Engineer: The target is a Txe/YoeB family addiction module toxin from Staphylococcus.

Target sequence: MSKYSIIIHISVKEDLKKLKQSRLMNEAITIINTLKYDPYEDSQSYTKLLSNKFNYYSRRISYEHRMIYKVNEENKEVLILSLWSYR

Starting minibinder sequence: DFEEFIKAFARQKKGLSSAITNLVDKKKKAKKKKKQEKFEELIEKALELFEKFRELLEESEDADEEGKEELKEKYGKLKKEADKAIEIAESQ

Predicted structure:
Amino acid sequence: MSKYSIIIHISVKEDLKKLKQSRLMNEAITIINTLKYDPYEDSQSYTKLLSNKFNYYSRRISYEHRMIYKVNEENKEVLILSLWSYR
Amino acid sequence: DFEEFIKAFARQKKGLSSAITNLVDKKKKAKKKKKQEKFEELIEKALELFEKFRELLEESEDADEEGKEELKEKYGKLKKEADKAIEIAESQ
């Protein structure tokens, strides 16, 4: 069923810790499950960050945070760049 | 040493991520195309720096002591660029 592999870089591990402490992990998991199926689904305030280039996108985790991710269509991979946007 | 890079990256990533999030929100609210293009340009710069920091962190995982010294110099240059980009984004 999953069409994309999710890659979480070591630099994002601190973001995961902060999400867990702030009780936003379920919201992040919901987005990750969406990305596994369709990283372009028009939900969660989906936004293509650069209109004519590069495959960078964001989705809203909460009022303060967006998940920032990059899609590699050649490898069918989604790289999570950030899960924590605010102090 | 590697943990030092992760901590340094986390500080810069936090600033860049905050800048991107705020710029996306401003771009979505902007009514003039020229303003939208300005916000997108700033977003692009922040993403470029994000990628450069990520690449630097990946290089540091396998670096020997001499390689780590070179990475410190590269990090210093990127930090200066990132601080400037964040400052510009915050002034919007």

All structures and binding outcomes here are computed predictions, not measurements.

How do F to M at position 9 and E to D at position 58 of the binder affect the bound state?

Analyst: Its predicted stability is about the same. M9 loses the packing F9 had on target S11, while the shorter D58 still hydrogen bonds to target H9. The salt bridge with target D15 passes from binder K13 to K14, and K13 gains hydrogen bonds, which may compensate. The starting design remains the template.

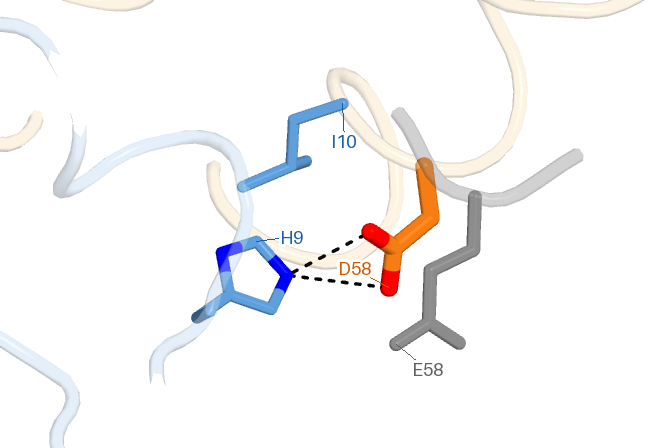
E to D at position 58 near target H9 and I10, with the old side chain gray, the new one orange and target residues blue. Throughout, dashed lines are the polar contacts of just the one model drawn; the text counts only contacts that most of the models share.

Engineer: Evaluate K to E at position 28 with L to Y at position 57.

Analyst: No discernible effect on affinity is predicted. E28 keeps the hydrogen bond to target T47 and replaces a like-charge encounter with target R66 by a salt bridge. Y57 still packs on target H9 and I10 but loses S11. The changes may cancel, or both may matter little.

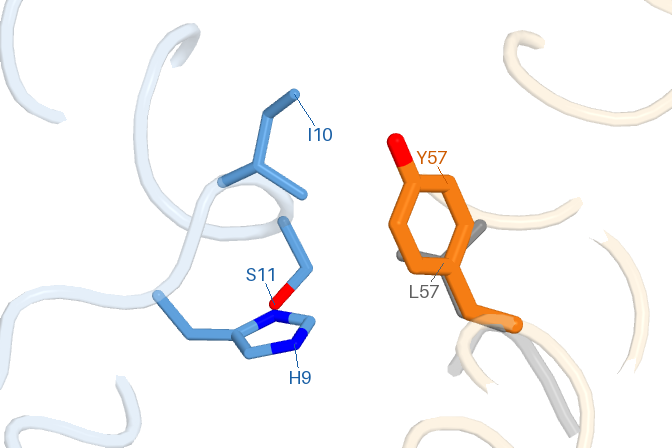
L to Y at position 57 beside target H9, I10 and S11.

Engineer: What happens to affinity with K to W at position 27 and E to L at position 51?

Analyst: Predicted affinity falls sharply, and no reliable complex emerges. K27 only grazes target K48 and L49, whereas E51 hydrogen bonds to target Y56 and forms a salt bridge with K70. Leucine can do neither, and tryptophan may crowd the interface edge, but either mutation could be responsible.

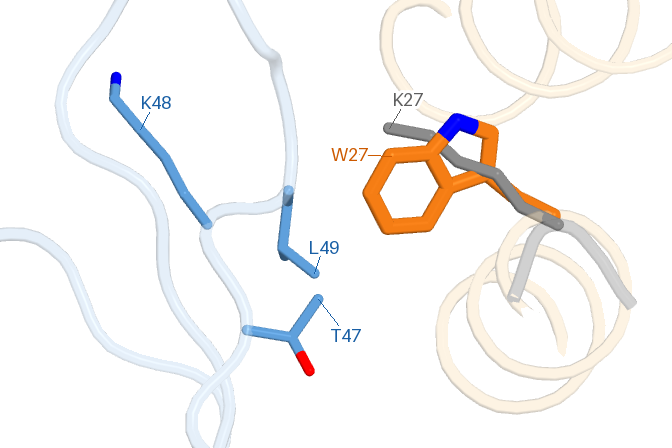
K to W at position 27, laid onto the template's pose, near target T47, K48 and L49.

Engineer: Is binding stronger or weaker with K to E at position 13 and K to G at position 28?

Analyst: Weaker, in the prediction. E13 gives up the salt bridge with target D15, though binder K14 takes it over. G28 loses the hydrogen bond to target T47. An acid near D15 and a helix-loosening glycine are both plausible costs.

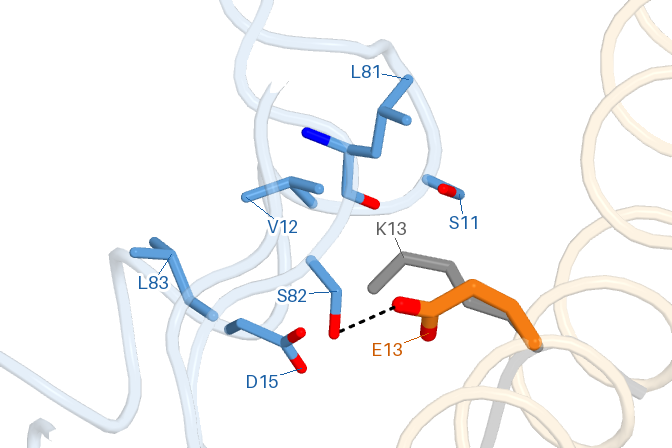
K to E at position 13 among target S11, V12, D15, L81, S82 and L83.

Engineer: Would V to R at position 24 be a gain or a loss?

Analyst: A large predicted loss, leaving the binding pose uncertain. V24, in the first helix, packs against target T47 and R66. Arginine probably overfills that space, and it brings positive charge next to R66.

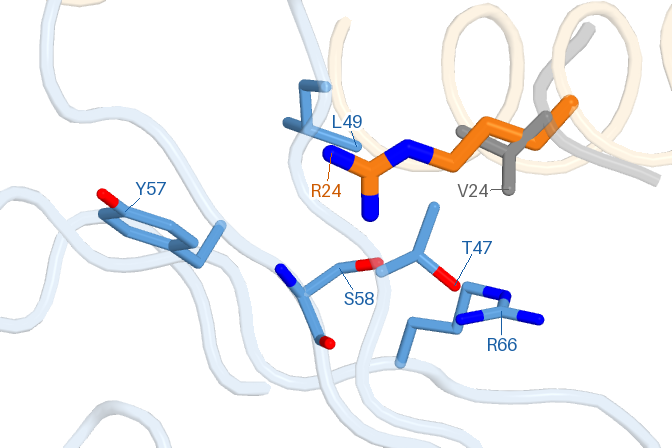
V to R at position 24, laid onto the template's pose, with target T47, L49, Y57, S58 and R66.

Engineer: Does F to Q at position 9 disrupt association?

Analyst: No, predicted association is essentially unaffected. Like methionine, glutamine loses the packing on target S11, and binder K13 again loses its salt bridge with target D15. Neither contact seems indispensable.

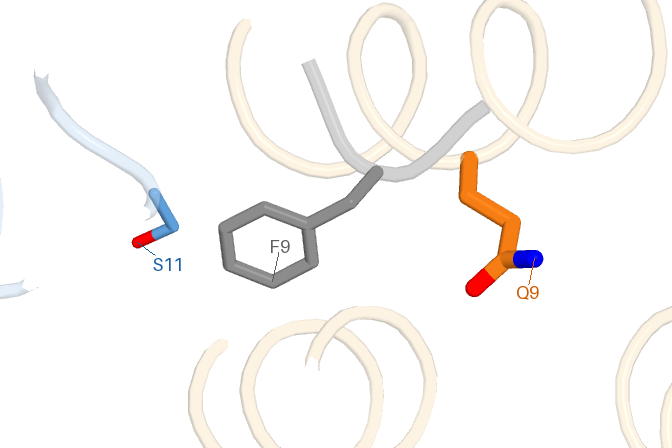
F to Q at position 9 beside target S11.

Engineer: What do K to R at position 13 and L to A at position 57 do to the bound state?

Analyst: They leave it about as stable in the model. R13 trades the salt bridge with target D15 for packing and a backbone hydrogen bond at target S11. A57 gives up leucine's packing on target H9, I10 and S11, merely brushing H9, which suggests that bulk here contributes little.

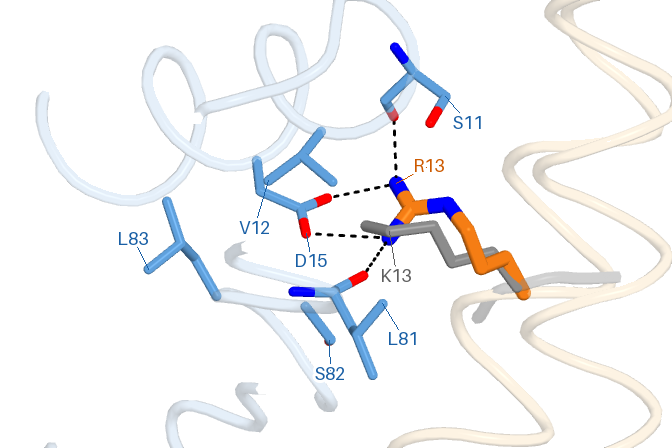
K to R at position 13 among target S11, V12, D15, L81, S82 and L83.

Engineer: Assess the effect on affinity of K to W at position 27 with E to W at position 61.

Analyst: Predicted affinity decreases greatly, with no dependable pose. Both original residues are peripheral, K27 skimming target K48 and L49, and E61 skimming target I10. Added bulk is therefore a likelier cause than lost contacts. W27 now appears in two very poor variants, making it a suspect, though never in isolation.

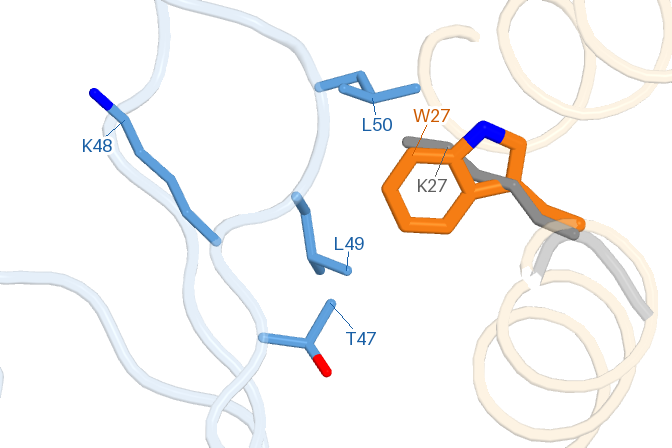
K to W at position 27 near target T47, K48, L49 and L50.

Engineer: Where does affinity go with F to G at position 50 and E to R at position 51?

Analyst: It is predicted to hold steady. G50 loses the packing on target L81 and S82, and R51 loses glutamate's bonds to target Y56 and K70. Binder R54 gains packing on target L81, and N22 on target R87, but the contacts don't fully explain such tolerance.

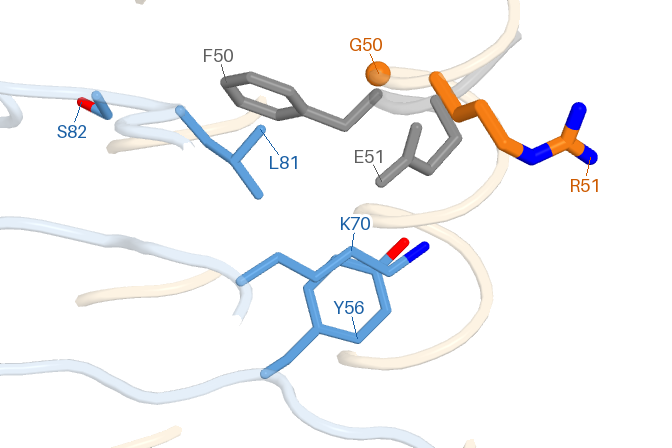
F to G at position 50 and E to R at position 51, with target Y56, K70, L81 and S82.

Engineer: Stronger or weaker with L to F at position 57?

Analyst: Neither; predicted binding is about equal. F57 packs on target I10 but loses H9 and S11. With tyrosine and alanine also tolerated, this position looks permissive.

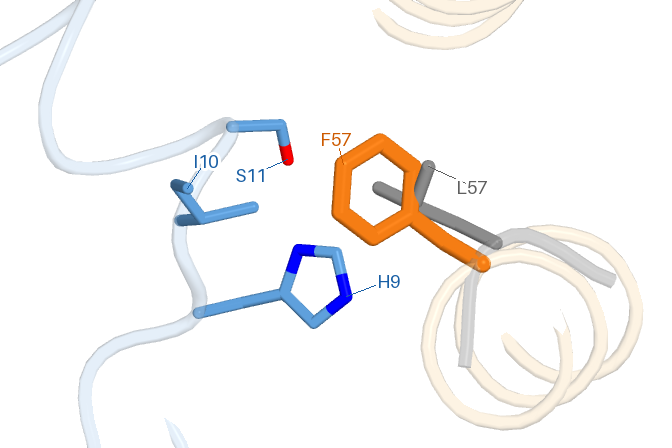
L to F at position 57 beside target H9, I10 and S11.

Engineer: Is F to W at position 2 with L to Y at position 47 a gain or a loss?

Analyst: A heavy predicted loss, and the binder cannot be placed with confidence. F2 has no lasting target contact, while L47, in the second helix, sits against target L49, L50 and Y56. Tyrosine may be too large for that hydrophobic patch, although W2 could also disturb the binder.

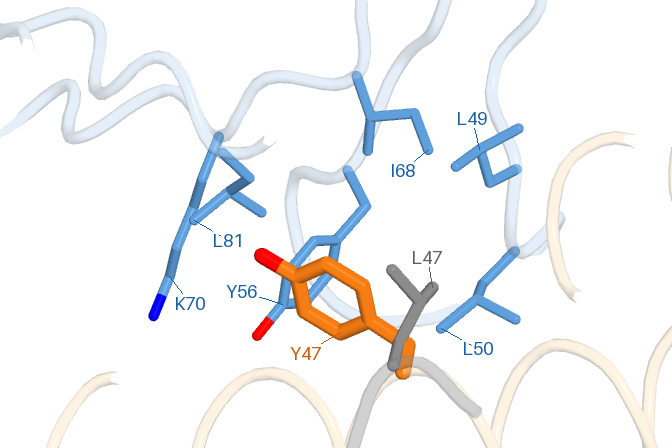
L to Y at position 47, laid onto the template's pose, with target L49, L50, Y56, I68, K70 and L81.

Engineer: Does L to V at position 47 disrupt association?

Analyst: No, it is predicted to promote association. V47 keeps the packing on target L49, L50 and Y56 with a smaller side chain. Binder I6 and F9 gain packing on target I10 and H9 respectively, while binder E40 loses several contacts around target L50 and S51. Less bulk may let the helices settle more favorably. This variant becomes the template.

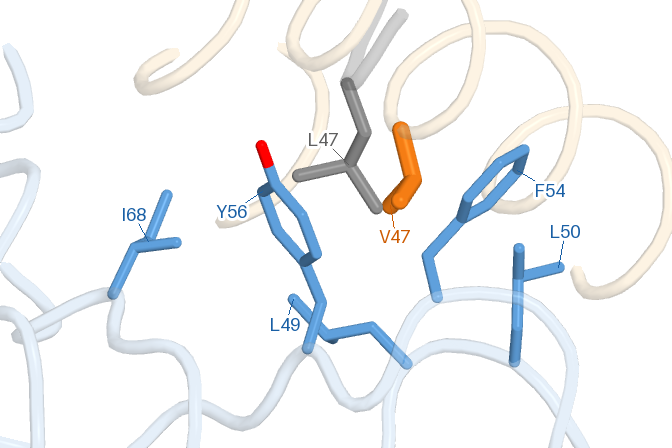
L to V at position 47 among target L49, L50, F54, Y56 and I68.

Engineer: How does the bound state respond to V to W at position 24 with E to L at position 48?

Analyst: It is strongly destabilized in the prediction, with no trustworthy pose. E48 only grazes target F54, whereas V24 is seated against target T47 and R66. Given the arginine result, crowding at position 24 is the likelier cause, though L48 cannot be cleared.

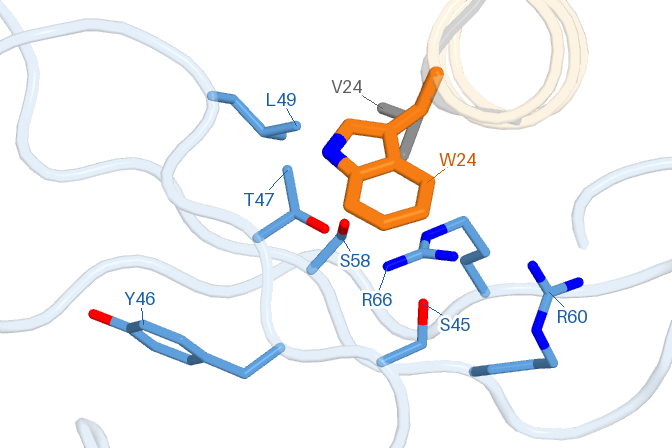
V to W at position 24, laid onto the template's pose, with target S45, Y46, T47, L49, S58, R60 and R66.

Engineer: Evaluate T to S at position 21 with N to R at position 22.

Analyst: Predicted affinity increases. S21 keeps the packing on target R66 but loses threonine's packing and hydrogen bond with target S85. Neither N22 nor R22 contacts the target consistently, so the contacts don't account for the gain. Both mutations join V47 in the template.

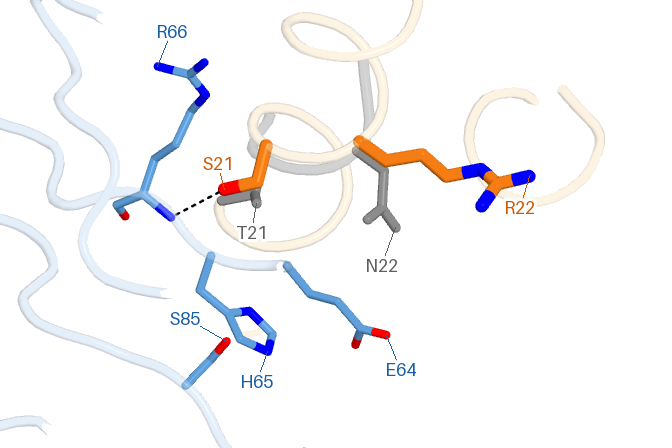
T to S at position 21 and N to R at position 22, near target E64, H65, R66 and S85.

Engineer: What happens to affinity with F to Q at position 50 and R to L at position 54?

Analyst: Predicted affinity plunges, and the pose becomes unreliable. In this template, F50 packs on target Y56 and L81, and R54 also packs on L81, despite lying near the like-charged target K70. When glycine was tolerated at position 50, R54 gained contact with L81, so replacing both may leave that leucine poorly covered.

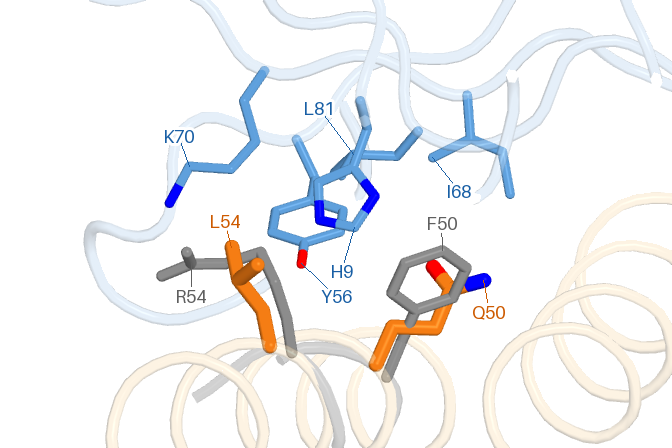
F to Q at position 50 and R to L at position 54, laid onto the template's pose, with target H9, Y56, I68, K70 and L81.

Engineer: Do K to R at position 14 and E to Y at position 51 make binding stronger or weaker?

Analyst: Much weaker, by prediction. K14 hardly reaches target Y86, while R14 forms a salt bridge with target E14 and packs on target K18 and W84. Y51 keeps the packing on target F54 but loses Y56 and the K70 salt bridge. The variant with arginine at position 51 tolerated losing those bonds, so that loss alone is an incomplete explanation.

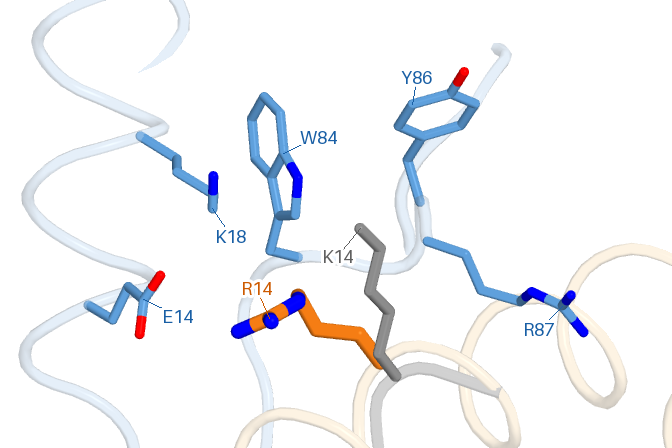
K to R at position 14 near target E14, K18, W84, Y86 and R87.

Engineer: Gain or loss for Q to K at position 36 with E to Q at position 48?

Analyst: A predicted gain. Position 36 makes no persistent target contact either way, and Q48 packs on target F54 as glutamate did. Binder S18 gains a hydrogen bond to the backbone of target S85, and binder K28 no longer crowds the like-charged target R66. Those shifts may help, but neither mutation can be credited alone. Both enter the template.

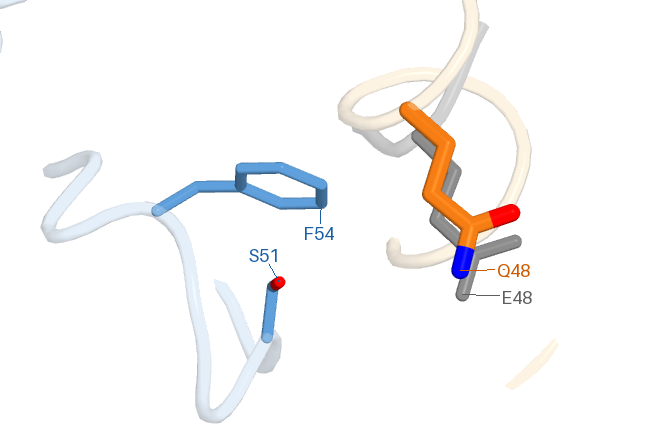
E to Q at position 48 beside target S51 and F54.

Engineer: Does V to F at position 24 disrupt association?

Analyst: Yes, severely in the prediction, with no credible pose. Phenylalanine is uncharged and hydrophobic like valine, so size is probably the problem against target T47 and R66. That also fits the arginine and tryptophan results.

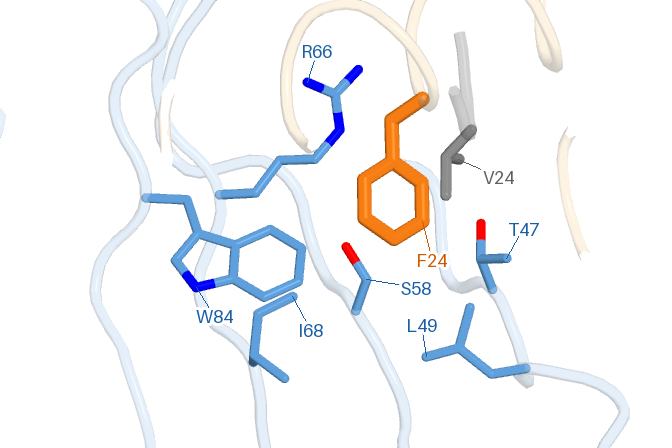
V to F at position 24, laid onto the template's pose, with target T47, L49, S58, R66, I68 and W84.

Engineer: Which design is best overall, and what does this target want from a binder?

Analyst: The best carries T to S at position 21, N to R at position 22, Q to K at position 36, L to V at position 47 and E to Q at position 48. It has a confidently modelled interface and is predicted to bind far better than the starting design.

Final sequence: DFEEFIKAFARQKKGLSSAISRLVDKKKKAKKKKKKEKFEELIEKAVQLFEKFRELLEESEDADEEGKEELKEKYGKLKKEADKAIEIAESQ

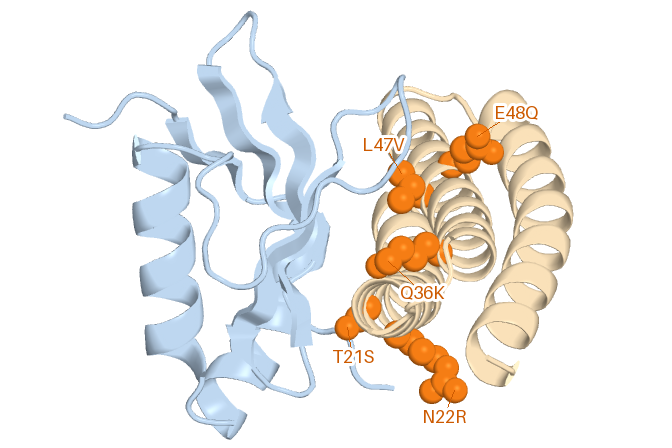
The whole final complex, with the target pale blue, the binder pale orange and side chains that differ from the start as orange spheres.

Analyst: The predictions favor compact hydrophobic side chains at two binder positions: V24 against target T47 and R66, and V47 against target L49 and Y56. Around them, binder I20 packs on target L49 and I68, while binder F50 and R54 cover target L81.

Polar contacts complete the modelled interface. Binder D25 pairs with target R60 and R66, and binder K13 with target D15. Binder S17, S18, K28 and E51 hydrogen bond to target S82, S85, T47 and Y56 respectively. Positions 20, 25, 17 and 18 are never varied, so their importance is only inferred.

Binder positions 9 and 57 look forgiving. The predictions argue most clearly against large side chains at position 24. On evidence from paired mutations only, they also discourage tryptophan at 27, tyrosine at 47, leucine or tyrosine at 51, glutamate at 13 with glycine at 28, and glutamine at 50 with leucine at 54.